# A minibinder against a bacterial RelE/ParE family toxin

The target was a bacterial RelE/ParE family toxin from a type II toxin-antitoxin system.

Target sequence: MSYTVTFTRHAAKALKALEKTTQKRILDALKTLAKEPRAPQHDVKKLKGGAGEYRLRVGDYRVIYTLTDSKLEVTVVDVAHRRDAYS

Starting binder: MLPPKKIRRVKSSDEIDEALEEAREIMEEYGISEEMIERTLFFLREFIEEGLEEGLEIDVYAEEIDGGDLLFWVEAVENPDDFPYYVLALKQ

Backbone model:
Amino acid sequence: MSYTVTFTRHAAKALKALEKTTQKRILDALKTLAKEPRAPQHDVKKLKGGAGEYRLRVGDYRVIYTLTDSKLEVTVVDVAHRRDAYS
Amino acid sequence: MLPPKKIRRVKSSDEIDEALEEAREIMEEYGISEEMIERTLFFLREFIEEGLEEGLEIDVYAEEIDGGDLLFWVEAVENPDDFPYYVLALKQ
């Protein structure tokens, strides 16, 4: 059962600022993620810090998201180039 | 991939249901499941209501992405970059 993907206002602004081809790559990766968001994936790591955040790598970008299983929801909280992303 | 389609400009809360009905019809045409439709409409309502609460007029858009999935987003009419929200409605 696929999760719904939403974006915080911050993440949405970051996505909108990217080139269209990069936006498409990120959306395609999120589409694949949302089908089984907890399945093991090479490009996904759980971030330290206790906020329940995960990082999905898409080319030179990192997509930071959280999961709310009870709502079947992926919430993207940040989209940033790897040099500027959370570590 | 189709170009973005403007669904509706929402100027007040009494126009929200019309925007959501159009979004539902689009999702139904694309074969989106009822469960996914209801979750998507919940988020669209939340986005539109937030914009109206801030005193904004809201444009609602839909775009087909690969595989017949839909991307919905909203923008503030005067300052589109200040109030963007997105939700993906997956067909599968």

All structures and outcomes here were computed, and none has been tested by experiment.

## Helix 2 and the target's N terminus

In the first trial, E35M+R39I+V87I+Q92L, predicted binding suffered badly. The binder could no longer be placed reliably, leaving no new contacts to inspect. In the starting design, the first parent, binder Arg39 had hydrogen-bonded to target Thr4 and the Ser2 backbone. An isoleucine side chain cannot do that, although the other changes may have shared the blame.

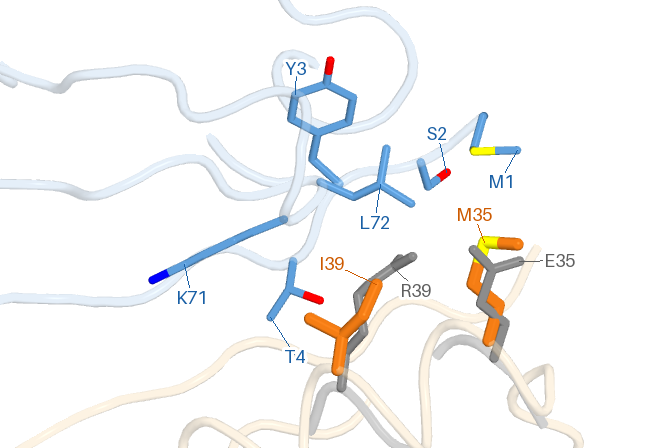
R39I and E35M near target Met1 to Thr4, Lys71 and Leu72, with old side chains gray, new ones orange and target residues blue. Throughout, dashed lines are the polar contacts of just the one model drawn; a bond that most other predictions lack is treated as absent in the text.

## The start of strand 4 and the target's Arg9 helix

The next trial made the change D82P, and predicted binding declined. The backbone of binder Asp82, in the loop before strand 4, had hydrogen-bonded to target Arg9. Proline made no lasting contact, and neighboring Pro84 came away from target Ala12 and Lys13, perhaps because the loop was now too constrained.

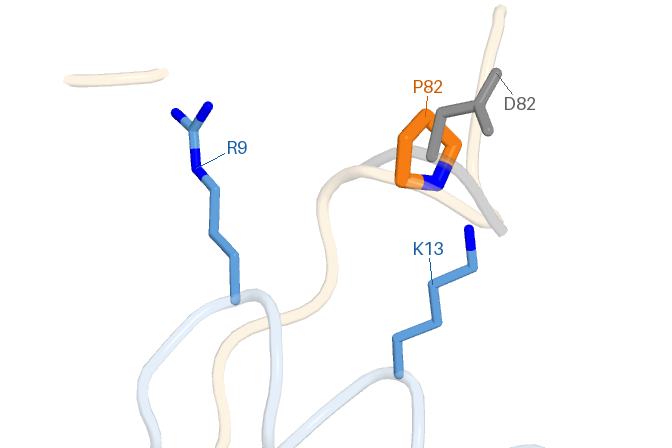
D82P beside target Arg9 and Lys13.

The predicted effect of P84N was weaker binding. Binder Pro84 had rested against target Ala12, Lys13 and Lys16, whereas asparagine only grazed Arg9. An alanine methyl and lysine stems make a largely nonpolar patch, which probably suited an amide poorly.

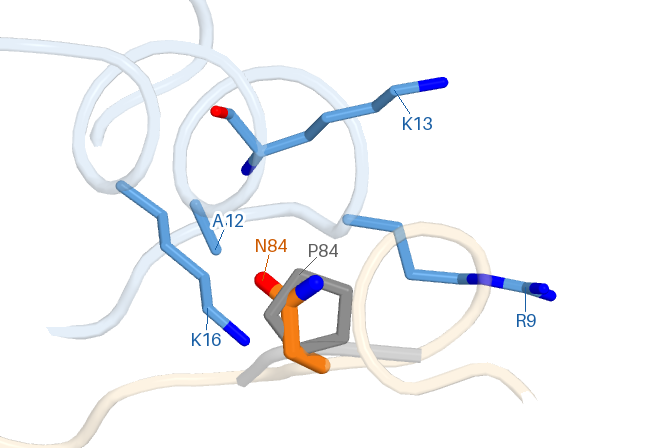
P84N with target Arg9, Ala12, Lys13 and Lys16.

Modelled binding for F83Y was weaker than for the parent. Either ring lay against target Arg9, but with tyrosine the salt bridge from binder Glu50 to that arginine disappeared. The added hydroxyl may have disturbed the arrangement around it.

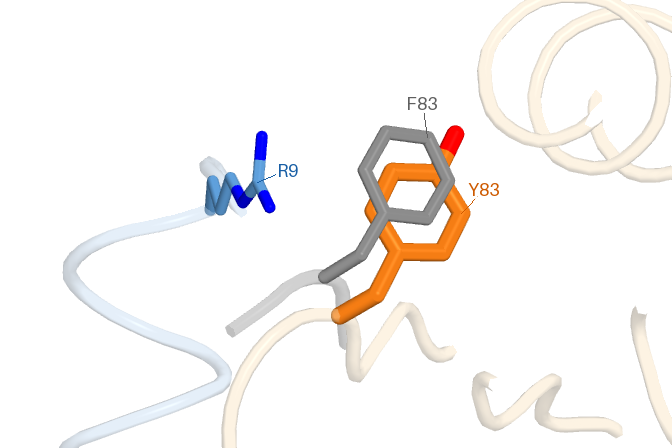
F83Y next to target Arg9.

With P84I, predicted binding improved, and this variant became the parent. Isoleucine kept contact with target Ala12 and Lys16, while binder Asp82 gained a salt bridge to target Lys13 and binder Tyr85 reached target Thr8. A nonpolar, beta-branched residue plausibly suited both the patch and the binder's strand.

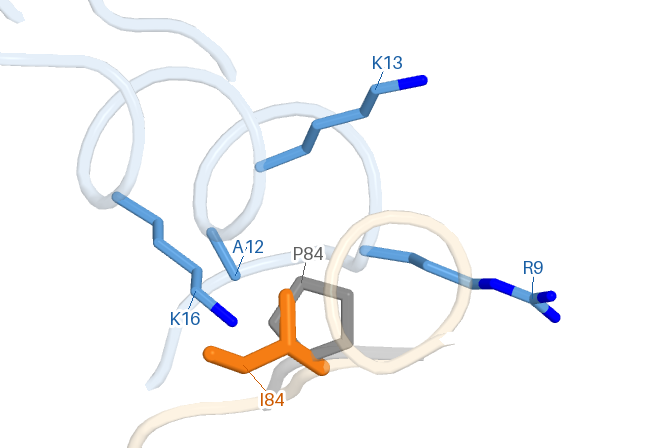
P84I with target Arg9, Ala12, Lys13 and Lys16.

The binder then received L71I+I84L+Y85N+L90S, and the computed outcome was a steep decline. Ile71 still met target Leu27, but Leu84 lost target Lys16, Asn85 only brushed the Thr8 and Arg9 that tyrosine had covered, and Ser90 gave up target Ser2 and Ala34. Thinner packing along and beyond strand 4 was a likely cause, though no change was isolated.

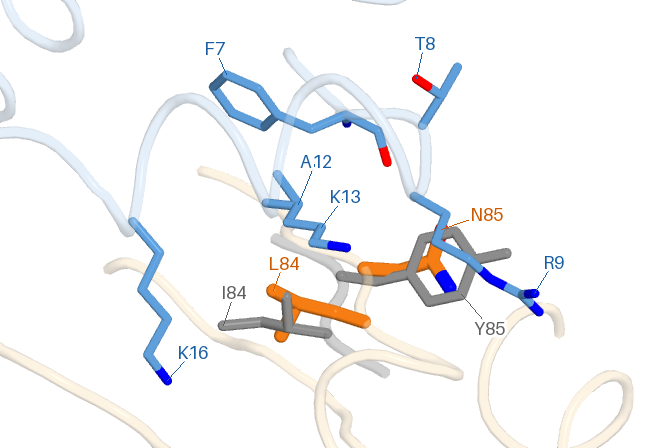
I84L and Y85N with target Phe7 to Arg9, Ala12, Lys13 and Lys16.

## Around the target's first strand

R39A+I65V+D66T+E75R was predicted to make binding much weaker. Binder Ala39 lacked arginine's hydrogen bonds, Thr66 lost the salt bridge to target Lys24, and Arg75 put a positive charge where glutamate had paired with target Lys16. Any of these polar losses could have mattered.

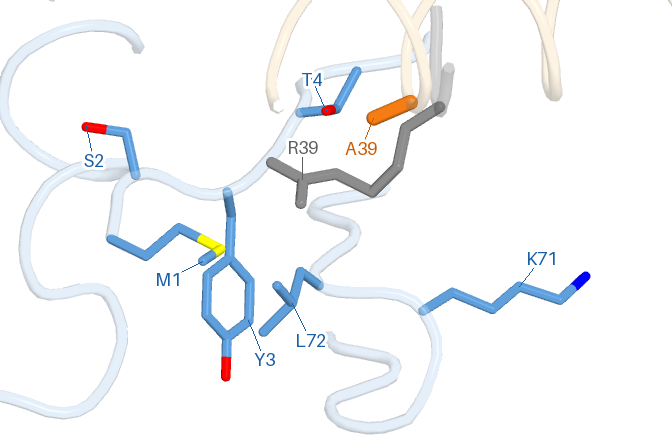
R39A near target Met1 to Thr4, Lys71 and Leu72.

Computed binding strength for E35V+R39H+L71W+D81Q fell far below the parent's. Binder His39 stayed against target Leu72 without arginine's hydrogen bonds, and Gln81 lost the salt bridge to target Lys16. Val35 still touched target Met1 and Trp71 extended to target Leu15, but the extra packing apparently did not compensate.

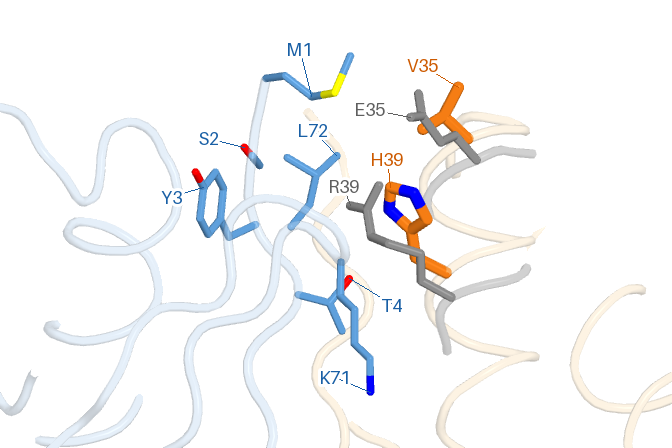
R39H and E35V near target Met1 to Thr4, Lys71 and Leu72.

With L88M, predicted binding was essentially unaffected, and the parent was kept. Binder residue 88, on strand 4, paired with target Val5 backbone to backbone in both versions. Methionine retained the Val5 and Lys31 contacts and also reached target Leu27, suggesting that a little more nonpolar contact was not enough here.

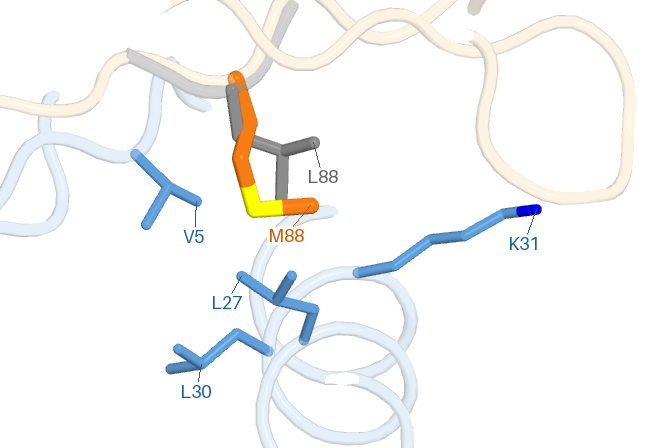
L88M among target Val5, Leu27, Leu30 and Lys31.

The change R39L was made alone, and the outcome was a decline in predicted binding. Leucine preserved the contact with target Leu72 but could not hydrogen-bond to Ser2 or Thr4. This was the cleanest indication that binder position 39 contributed through polar bonds, although backbone bonds to target Arg9 and Lys31 were lost elsewhere too.

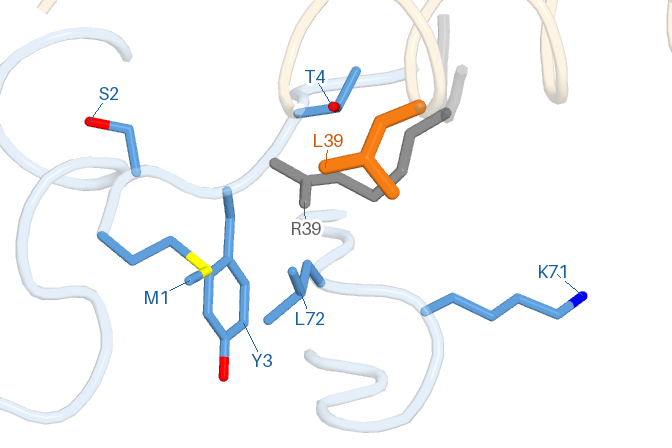
R39L near target Met1 to Thr4, Lys71 and Leu72.

F43V was expected to leave binding about as strong as before, and was not carried forward. On helix 2, binder Phe43 had spanned target Thr4, Thr6 and Glu73, while valine reached only Thr6. Binder Arg39 traded its bond to target Thr4 for one to the Leu72 backbone. The full ring seemed dispensable.

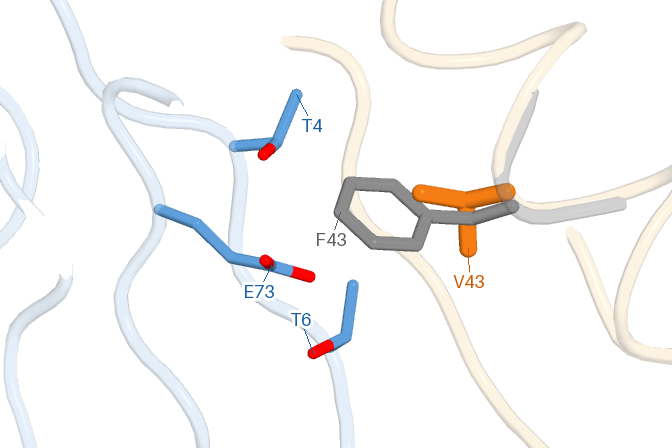
F43V facing target Thr4, Thr6 and Glu73.

Predicted binding strength for F47I was lower than for the parent. Binder Phe47, a helical turn further on, had leaned on target Thr6, and isoleucine found no stable contact. The salt bridge from binder Asp82 to target Lys13 also went. Here the ring's reach probably mattered.

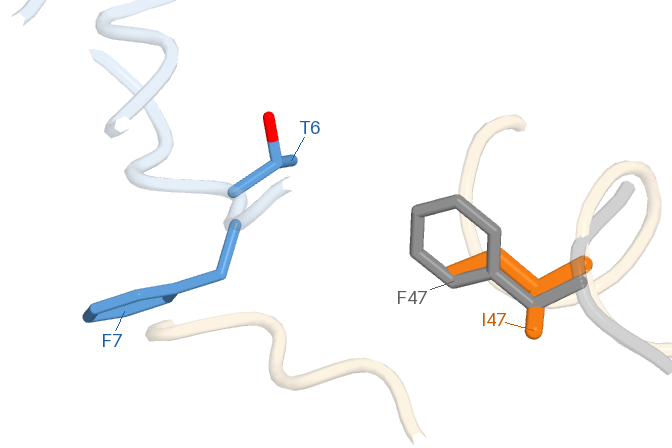
F47I near target Thr6 and Phe7.

For L88Y, modelled binding improved, giving a new parent that also carried P84I. Tyrosine kept the backbone pairing with target Val5, touched Val5, Leu27 and Lys31 as methionine had, and added a hydrogen bond to the Leu27 backbone. That bond or the ring's shape may explain the gain. Elsewhere, binder Glu63 formed a salt bridge to target Lys20, while binder Asp66 lost its bonds to target Lys24 and Lys31 but escaped the like charge of Asp28.

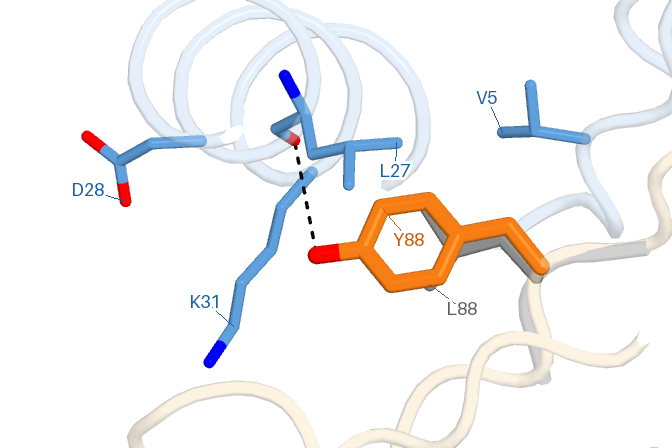
L88Y among target Val5, Leu27, Asp28 and Lys31.

## The face of helix 2 and the binder's tail

The following trial introduced M36Y+F43H+E54Y+F83W, and predicted binding declined. Binder Tyr36 gained a hydrogen bond to the target's Tyr3 backbone, His43 gained one to target Glu73, and Trp83 stayed against target Arg9. Tyr54, however, lost glutamate's salt bridge to Arg9, which may have outweighed those gains.

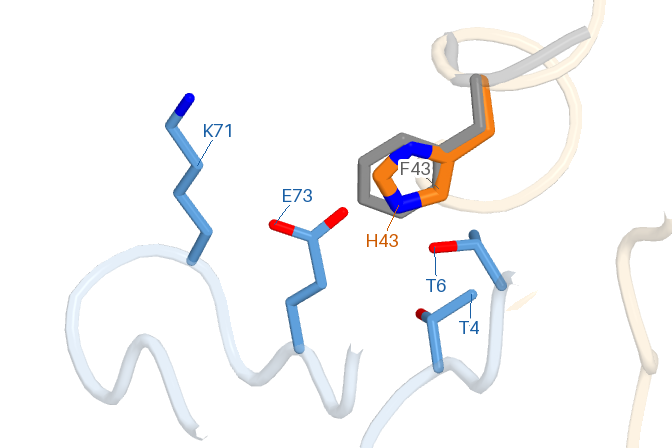
F43H facing target Thr4, Thr6, Lys71 and Glu73.

The predicted effect of E35G+F43S+E54D+D69Q was far weaker binding. No trustworthy arrangement of the complex emerged, so the cause remained uncertain. In the parent, Glu35 had touched target Met1, Phe43 had covered the target's sheet, and Glu54 and Asp69 had formed salt bridges to target Arg9 and Lys31, respectively. Glycine and serine may also have destabilized the helix.

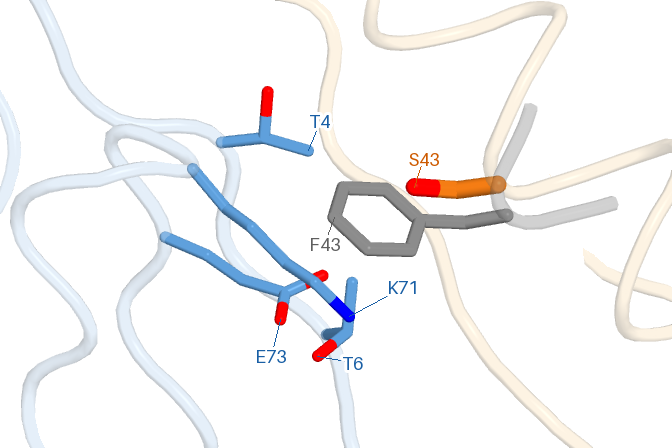
F43S facing target Thr4, Thr6, Lys71 and Glu73.

Computed binding strength for R39N+I65V+L90I+Q92E was higher than for the parent, and these changes were kept. Binder Asn39 hydrogen-bonded to target Thr4 and the backbones of Lys71 and Leu72. Glu92, at the binder's C terminus, took over target Ser2, bonding to both its backbone and side chain. Val65 loosened from target Leu27, and Ile90 kept target Lys31 but left Ser2. The redistributed hydrogen bonds were a plausible source of the gain, but no single change could be credited.

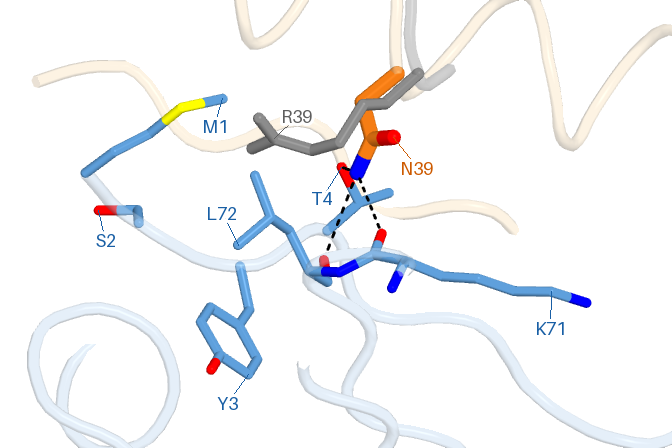
R39N near target Met1 to Thr4, Lys71 and Leu72.

## The whole interface

The best design carried R39N+I65V+P84I+L88Y+L90I+Q92E and was predicted to bind far better than the start, with a confidently modelled interface.

Final binder: MLPPKKIRRVKSSDEIDEALEEAREIMEEYGISEEMIENTLFFLREFIEEGLEEGLEIDVYAEEVDGGDLLFWVEAVENPDDFIYYVYAIKE

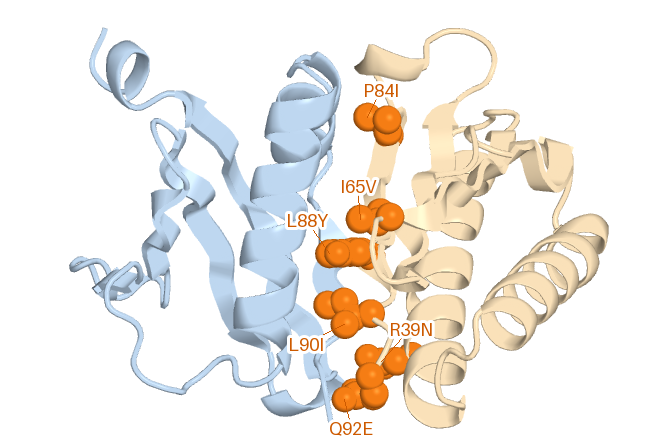
The final complex, with the target pale blue, the binder pale orange and side chains that differ from the start as orange spheres.

The predictions favored a binder strand running along the target's first strand, with binder Tyr86 and Tyr88 paired through their backbones to target Phe7 and Val5. Among the residues tried, they preferred nonpolar isoleucine at binder position 84, against target Ala12, and tyrosine at 88, where it could both pack and hydrogen-bond to the target's Leu27 backbone.

On binder helix 2, they favored a hydrogen-bonding side chain at 39, either arginine or, alongside Glu92 and its companion changes, asparagine. Phenylalanine was preferred at 47, while 43 tolerated the smaller nonpolar valine. The better designs kept binder Glu50, Glu54, Phe83 and Tyr85 around target Arg9, and acidic partners for target Lys16 and Lys31.

Single changes argued against leucine at binder position 39, isoleucine at 47, proline at 82, tyrosine at 83 and asparagine at 84. Combined changes suggested, less directly, avoiding small polar residues at 85 and 90 and the removal of acidic side chains paired with target Arg9, Lys16 or Lys31.